# A minibinder for a helical face of Kil

The target is Kil, a peptide from Enterobacteriaceae that inhibits host cell division. The binding site lies along a helix in its C-terminal part, and the binder is a helical miniprotein of 84 residues.

Target sequence: MEITHNNHQYKVTPIANGTLWRLTQVDTPRDSVVLNRDQMVMAGLSHVIKPSVIDLNKVRAAQNKIVIARFLGDGVMWTKAVEEYRQATGAQP

Starting binder sequence: SAEAALRALLTFLIATYLQGYSPKEVAEMLRKKFGKKQFLWRKEVMKKVFDEFKKLGLKTKKEMEKHVEKMFDFYLKIAKKYLN

Folding the sequences together gives this model.
Amino acid sequence: MEITHNNHQYKVTPIANGTLWRLTQVDTPRDSVVLNRDQMVMAGLSHVIKPSVIDLNKVRAAQNKIVIARFLGDGVMWTKAVEEYRQATGAQP
Amino acid sequence: SAEAALRALLTFLIATYLQGYSPKEVAEMLRKKFGKKQFLWRKEVMKKVFDEFKKLGLKTKKEMEKHVEKMFDFYLKIAKKYLN
């Protein structure tokens, strides 16, 4: 993935199973830096962080279904809602 | 306590509203849970509650819970009116 920052074009490569990001300047490839998630956010690169795929609507939906299942005492609904929550909160490898 | 039970019920009602359940479905869930026919578990009552939620235009559970706390006495009066 390529981005522009401070008038320089960078290639962004996720490493360490998506916990770190290597930014390599395209014009000078030996100039690279490794950022963690917080540093990516502070640099304004939150959109490059592998979208955690946290869909807030799906998270809220799952949370609401958990509330409903707990109130009703419905274990089947509860198990399904918990799985939906786990998938919505970034179950992507 | 009765207050805790009412708060749990209102939290459930908010969640079902936000998930798009119909008033009829909610009334049936409540009848099934409590095992008894009560006036409060009627579709007409749930529709009034959902209509109030809709008028407020609130989109999150936290916003609706904050509103319910402000309107607690109002919702309690509705519940008492329909318990007969």

The site has a polar end, formed by target R60, A61, N64 and K65, and a hydrophobic end, formed by target V67, I68, F71 and L72. Binder helix 1 runs along both, while helix 2 and the following loop meet target F71 and L72.

All structures and effects described here come from computation, not experiment. Each variant carries mutations in the binder and is compared with the reference, the best design so far, which is initially the starting design.

## The residues around target F71 and L72

Variant 1 changes A to S at position 8, M to F at position 29, L to A at position 30 and T to V at position 60. It ranks worse. In the reference, binder A8 and L30 lie against target F71, and binder M29 against target L72. Alanine at position 30 may leave the target's ring less covered, but the variant cannot be placed reliably, so its new contacts are unknown.

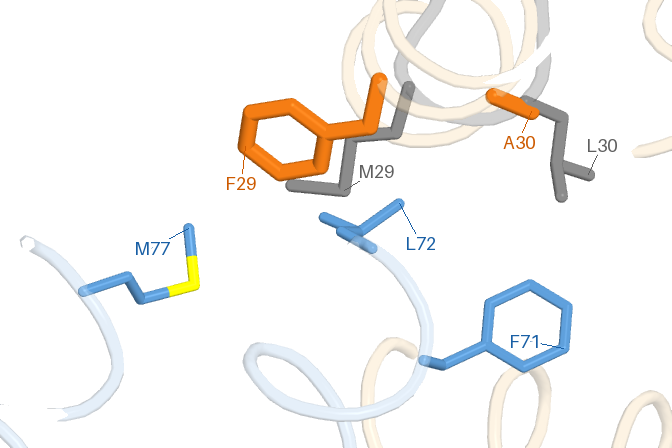
M to F at position 29 and L to A at position 30 near target F71, L72 and M77, with old side chains gray, new ones orange and target residues blue. Dashes in these pictures mark polar contacts in a single prediction; only those that persist from model to model count as bonds in the text.

Variant 2 combines L to N at position 18 with K to W at position 33, and the modelled interface deteriorates sharply. Binder L18 ordinarily touches target N64, while binder K33 rests on target F71 and L72 and hydrogen-bonds to the F71 backbone. No dependable complex emerges. A rigid indole may be unable to reproduce the reach of lysine.

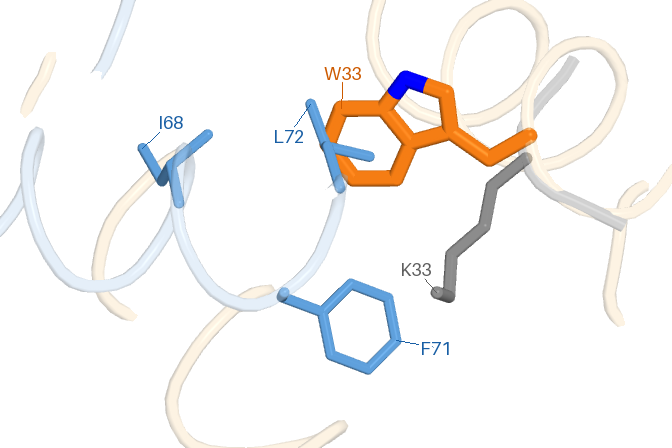
K to W at position 33, overlaid on the reference pose beside target I68, F71 and L72.

In variant 3, F to L at position 12 accompanies Y to T at position 21. The predicted effect is strongly negative. Binder F12 spans target I68, F71 and L72, and binder Y21 reaches target I68 from a loop. Both replacements are smaller and probably cover less hydrophobic surface, although their placement is uncertain.

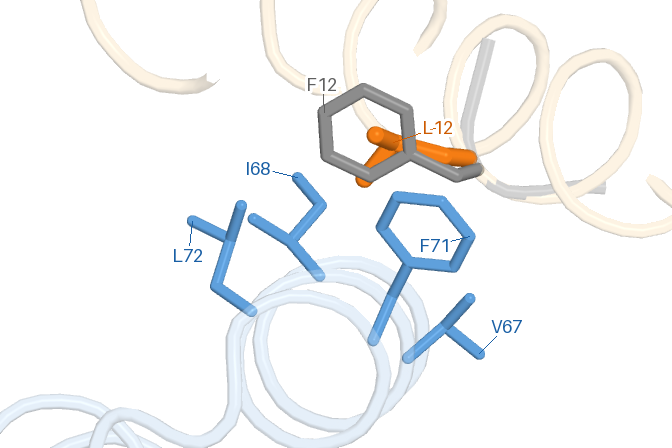
F to L at position 12, overlaid on the reference pose with target V67, I68, F71 and L72.

Variant 4 carries F to W at position 12, Y to D at position 21, M to Q at position 29 and F to M at position 34. It ranks far worse and has no well-defined binding mode. All the original residues touch the hydrophobic end, including the binder's loop residue F34 on target F71. Burying aspartate and glutamine there would plausibly cost hydration without supplying polar partners.

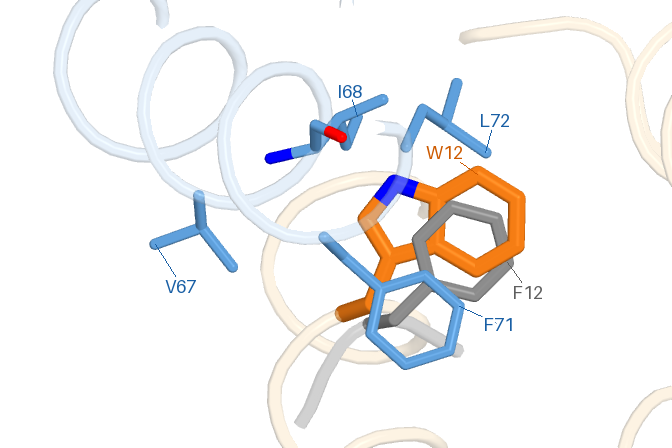
F to W at position 12, superimposed on the reference pose near target V67, I68, F71 and L72.

Variant 5 introduces A to S at position 8, L to F at position 18, K to L at position 33 and F to L at position 34. Together they are predicted to diminish binding greatly. Binder A8, K33 and F34 all border target F71 in the reference, and a leucine side chain cannot donate lysine's hydrogen bond. The new arrangement is too uncertain to show which change matters.

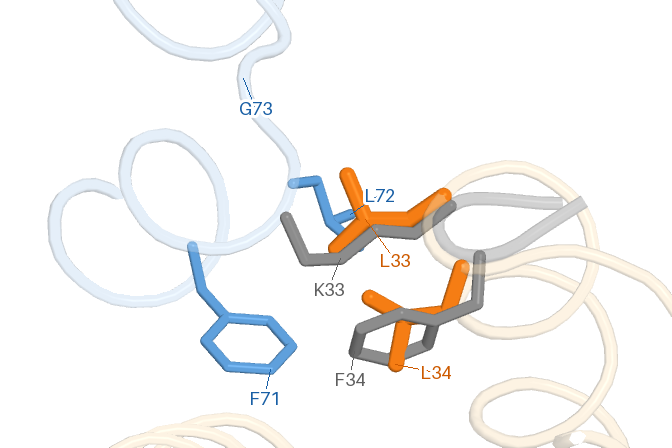
K to L at position 33 and F to L at position 34, overlaid on the reference pose by target F71, L72 and G73.

## The face of helix 1 and the edge of helix 2

Variant 6 changes F to S at position 12, A to D at position 15, L to M at position 18 and K to E at position 61. The modelled interface deteriorates severely, leaving no trustworthy pose. In the reference, binder A15 fits among target N64, V67 and I68, and binder K61 touches target V67. Aspartate probably brings a charge into a confined space, while serine gives up the neighboring aromatic packing.

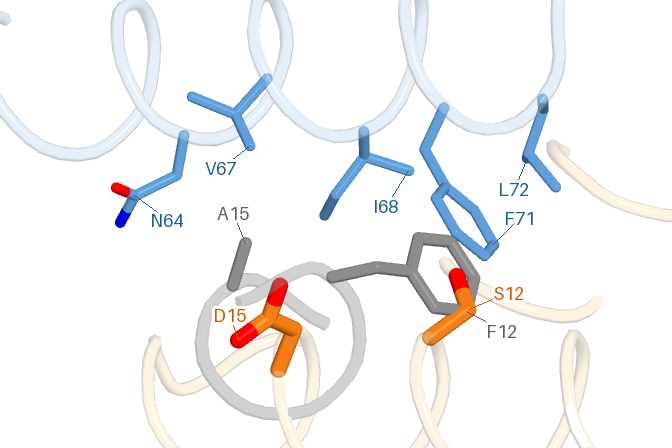
F to S at position 12 and A to D at position 15, with target N64, V67, I68, F71 and L72.

Variant 7 pairs L to M at position 18 with K to R at position 33. Its rank is essentially unchanged, and the reference stays. Binder M18 only grazes target N64. Binder R33 lies against target L72 and hydrogen-bonds to its backbone, whereas lysine bonds to that of target F71. This suggests that another long hydrogen-bond donor can serve here.

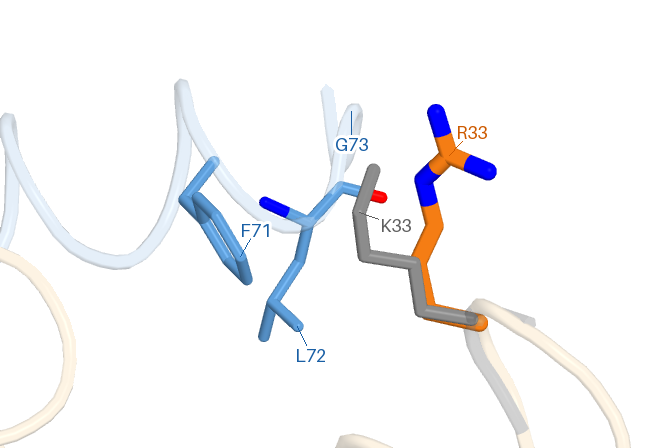
K to R at position 33 beside target F71, L72 and G73.

Variant 8 contains T to L at position 16, L to H at position 18, Q to L at position 19 and L to I at position 30, and it ranks far worse. In the reference, binder T16 touches target I68, and binder Q19 lies among target A61, N64, K65 and I68. Leucine may suit the partly polar surroundings of position 19 poorly, but there is no reliable geometry to confirm this.

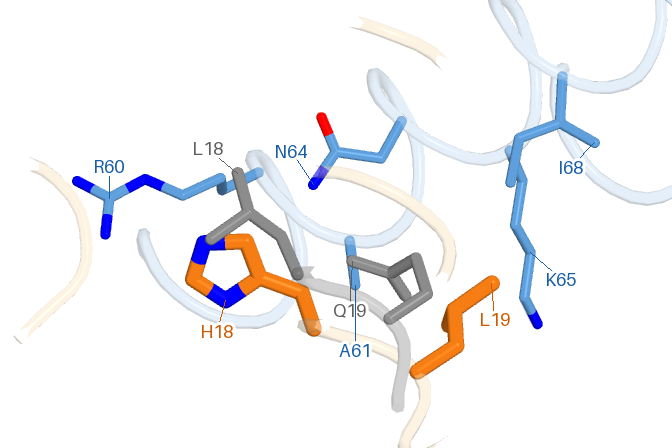
Q to L at position 19 and L to H at position 18, with target R60, A61, N64, K65 and I68.

Variant 9 makes the mutations A to F at position 8, F to Y at position 12, Y to F at position 21 and K to M at position 33. Their predicted effect is strongly negative, and the binder's position is unresolved. A ring replacing the methyl group of binder A8 could crowd target F71, and methionine lacks the amino group that lysine offers the target backbone.

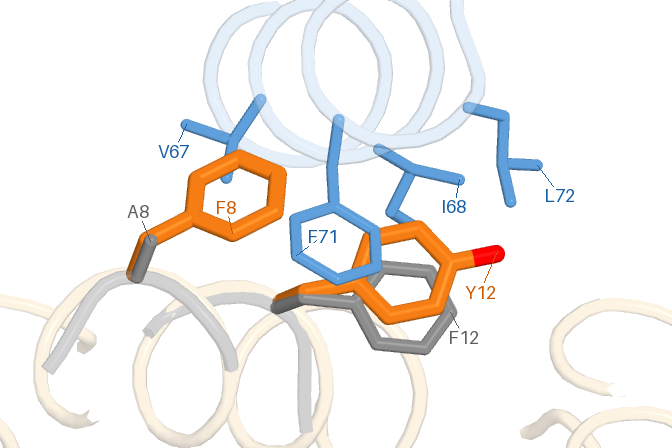
F to Y at position 12 and A to F at position 8, overlaid on the reference pose with target V67, I68, F71 and L72.

In variant 10, the changes are A to L at position 8, L to I at position 9, Q to F at position 19 and M to R at position 29. Binding is predicted to diminish markedly. Without a credible complex, the cause remains open: possibilities include extra bulk beside target F71, a phenyl ring at the polar end and a charge beside target L72.

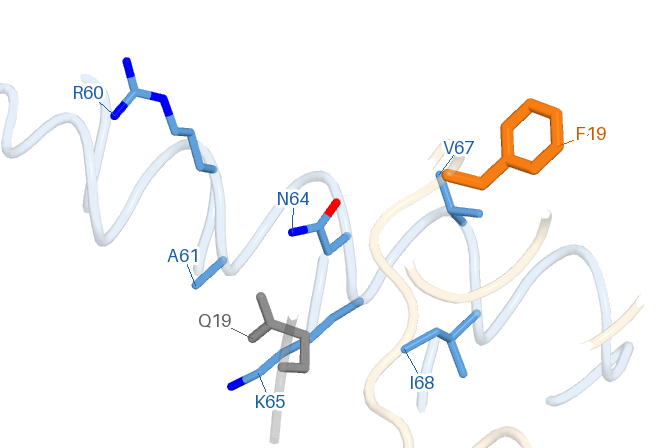
Q to F at position 19, superimposed on the reference pose among target R60, A61, N64, K65, V67 and I68.

## Helix 2 and the surrounding scaffold

Variant 11 joins L to A at position 30 with K to L at position 33. It ranks far worse. Both original residues touch target F71, so the pair probably sacrifices side-chain packing and the backbone hydrogen bond together. The model settles on no clear replacement contacts.

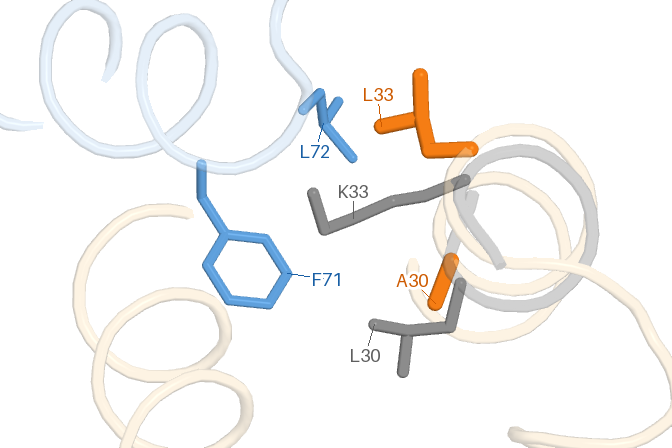
K to L at position 33 and L to A at position 30, overlaid on the reference pose by target F71 and L72.

Variant 12 combines M to V at position 29 with F to E at position 74. The modelled interface improves greatly, and both mutations enter the new reference. Binder V29 touches target L72 as methionine does, while binder position 74, in helix 4, has no persistent target contact with either side chain. Elsewhere, binder Q19 gains a hydrogen bond to target N64. A subtle shift of the helices is conceivable, but the contacts at the mutated positions do not explain the gain, and neither mutation is tested alone.

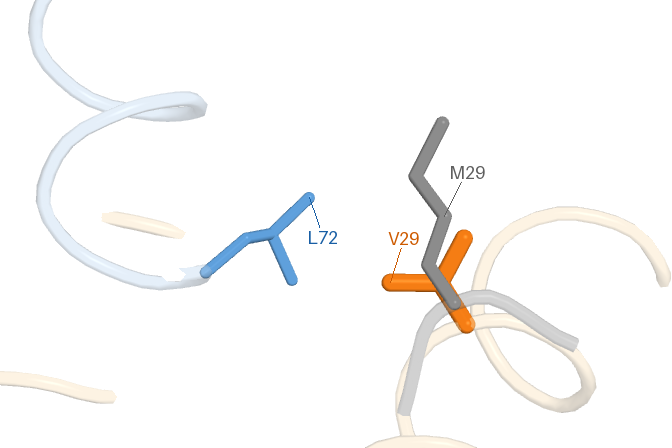
M to V at position 29 beside target L72.

Variant 13 changes A to M at position 8, Y to R at position 21, K to L at position 33 and F to S at position 34. Against the new reference, it ranks far worse. The mutations alter much of the binder surface around target F71 and put a charge near target I68. Lost hydrophobic cover is a reasonable inference, though the bound arrangement is uncertain.

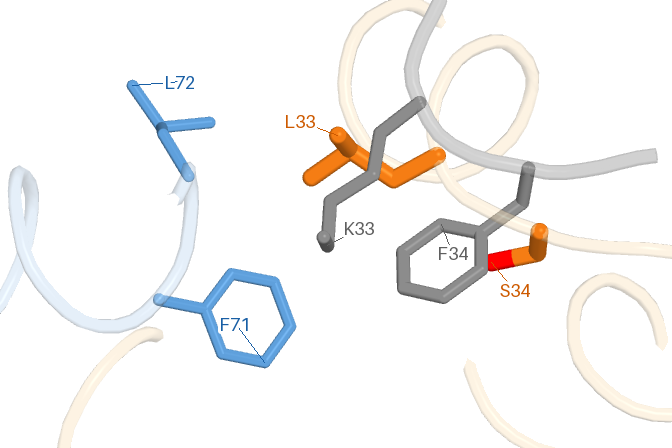
K to L at position 33 and F to S at position 34 near target F71 and L72.

## The residues facing target A61 and N64

Variant 14 carries L to N at position 9, Q to N at position 19, V to M at position 29 and V to T at position 68. It ranks better and becomes the reference, with all four changes kept alongside binder E74. Binder N19, one methylene shorter than glutamine, retains the hydrogen bond to target N64 and adds one to the backbone of target A61. The restored binder M29 still meets target L72, binder N9 only brushes target F71, and binder T68 makes no lasting target contact. The added bond is a plausible source of the gain, but its effect is not isolated.

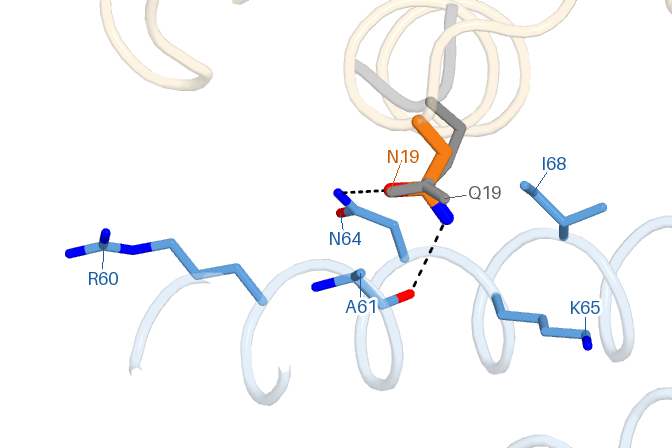
Q to N at position 19 among target R60, A61, N64, K65 and I68.

Variant 15 introduces N to R at position 9, A to Q at position 15, N to Q at position 19 and Y to F at position 21. The predicted effect is strongly negative, with no convincing docked structure. Glutamine at position 19 is compatible with earlier references, so it is unlikely to explain the whole loss. At position 15, it may overfill the space that alanine occupies against target N64, V67 and I68.

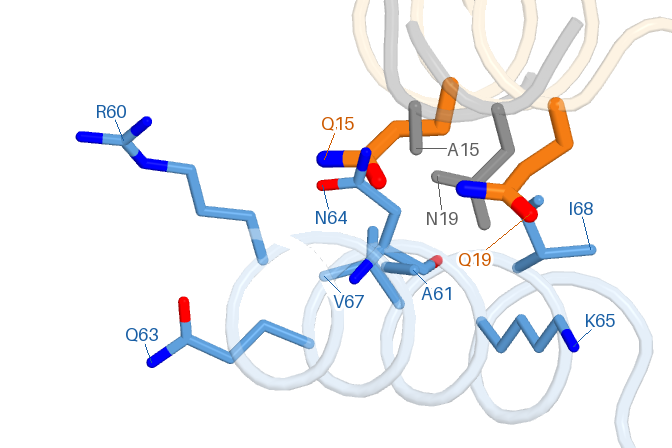
N to Q at position 19 and A to Q at position 15, with target R60, A61, Q63, N64, K65, V67 and I68.

Variant 16 has N to Q at position 19, L to R at position 30, K to L at position 33 and F to V at position 34. The modelled interface deteriorates sharply. Binder Q19 keeps the hydrogen bond to target N64 but loses the one to target A61. Binder L33 touches target L72 but neither contacts nor bonds to target F71, and binder V34 loses steady contact altogether. Binder R30 still meets target F71, now with a charged side chain. Losses at both ends of the site probably contribute.

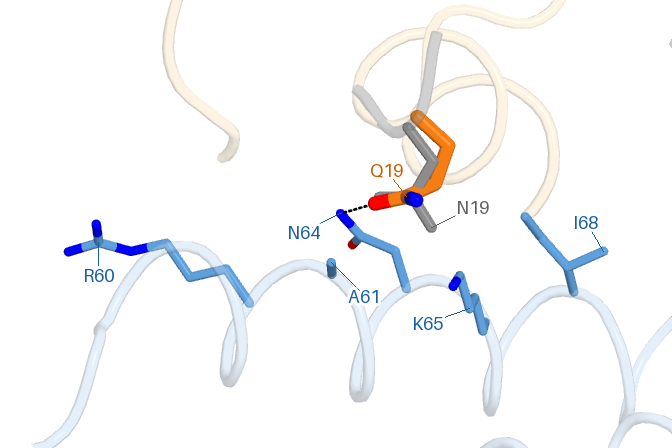
N to Q at position 19 near target R60, A61, N64, K65 and I68.

Variant 17 changes F to M at position 12, N to L at position 19, M to V at position 29 and K to L at position 33. It is predicted to diminish binding greatly. Its contacts cannot be assigned, but leucine side chains can make none of the hydrogen bonds that binder N19 and K33 form with the target. Valine at position 29, present in an earlier reference, is a less likely cause.

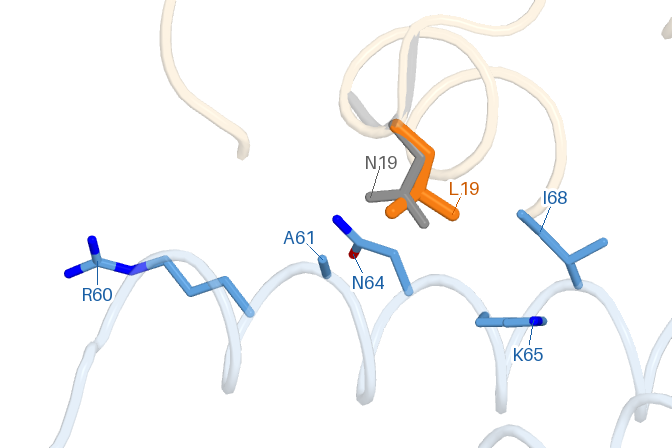
N to L at position 19, overlaid on the reference pose among target R60, A61, N64, K65 and I68.

## Helix 1 against the hydrophobic end

Variant 18 combines A to E at position 8, T to I at position 11, F to M at position 12 and L to K at position 18. It ranks worse. Binder M12 retains contact with target F71 but loses phenylalanine's reach to target I68 and L72. Binder E8 and K18 now only skim target F71 and N64, respectively, and binder I11 remains marginal to target V67. Thinner packing along helix 1 probably accounts for the decline.

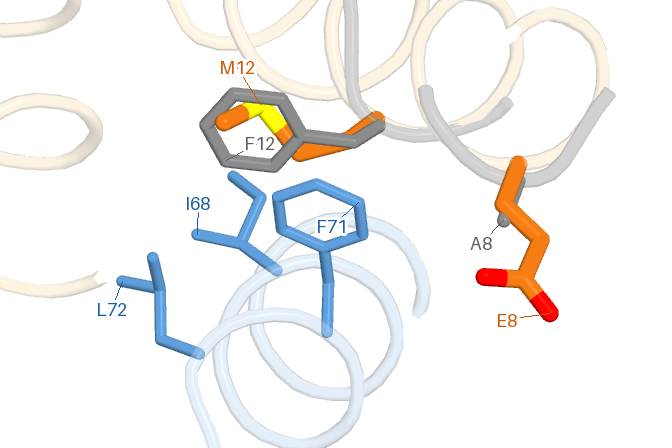
F to M at position 12 and A to E at position 8 beside target I68, F71 and L72.

Variant 19 contains F to D at position 12, T to R at position 16, K to Y at position 33 and R to K at position 42. The predicted effect is strongly negative. Charges replace binder F12 and T16, which both lie on target I68, and tyrosine may not reach the target backbone as lysine does. These remain inferences, since the variant finds no reliable orientation.

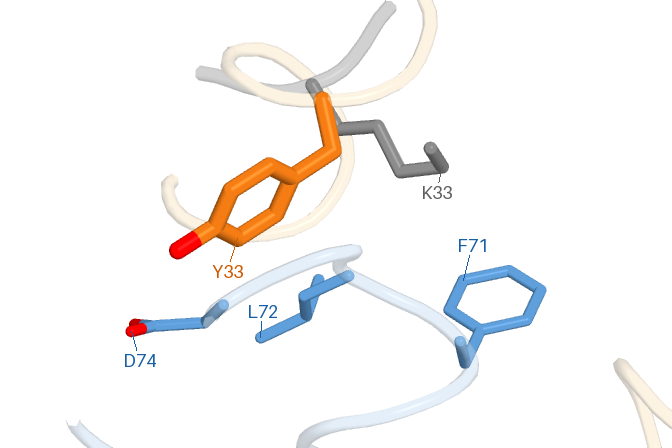
K to Y at position 33, superimposed on the reference pose near target F71, L72 and D74.

## The whole interface

The best design is variant 14, which ranks far better than the start and has a confidently predicted interface. It carries L to N at position 9, Q to N at position 19, V to T at position 68 and F to E at position 74.

Final binder sequence: SAEAALRANLTFLIATYLNGYSPKEVAEMLRKKFGKKQFLWRKEVMKKVFDEFKKLGLKTKKEMEKHTEKMFDEYLKIAKKYLN

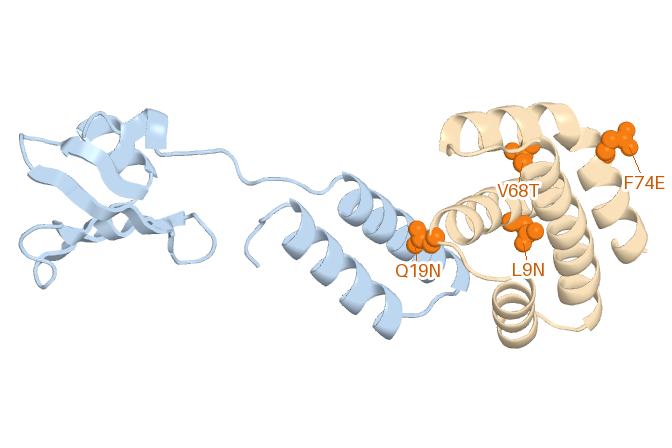
The final complex, with the target pale blue, the binder pale orange and side chains that differ from the start as orange spheres.

The predictions favor a hydrophobic center with hydrogen bonds at either end. Binder F12 spans target I68, F71 and L72, supported by binder L30 and F34 on target F71, binder T16 and Y21 on target I68, and methionine or valine at position 29 on target L72. Small side chains appear to suit binder positions 8 and 15. At the polar end, binder L18 lies against target N64, and the favored short amide of binder N19 bonds to both target N64 and the A61 backbone. At the other end, binder position 33 suits a long donor, lysine or apparently arginine, that can reach the target backbone.

The predictions disfavor replacing binder F12, enlarging binder A8 or A15, shrinking or charging the residues that cover the hydrophobic end, and putting nonpolar or aromatic side chains at binder positions 19 and 33. Because every variant changes several residues, these preferences are inferred from combinations, and binder positions outside the contact surface, such as 74, may also contribute.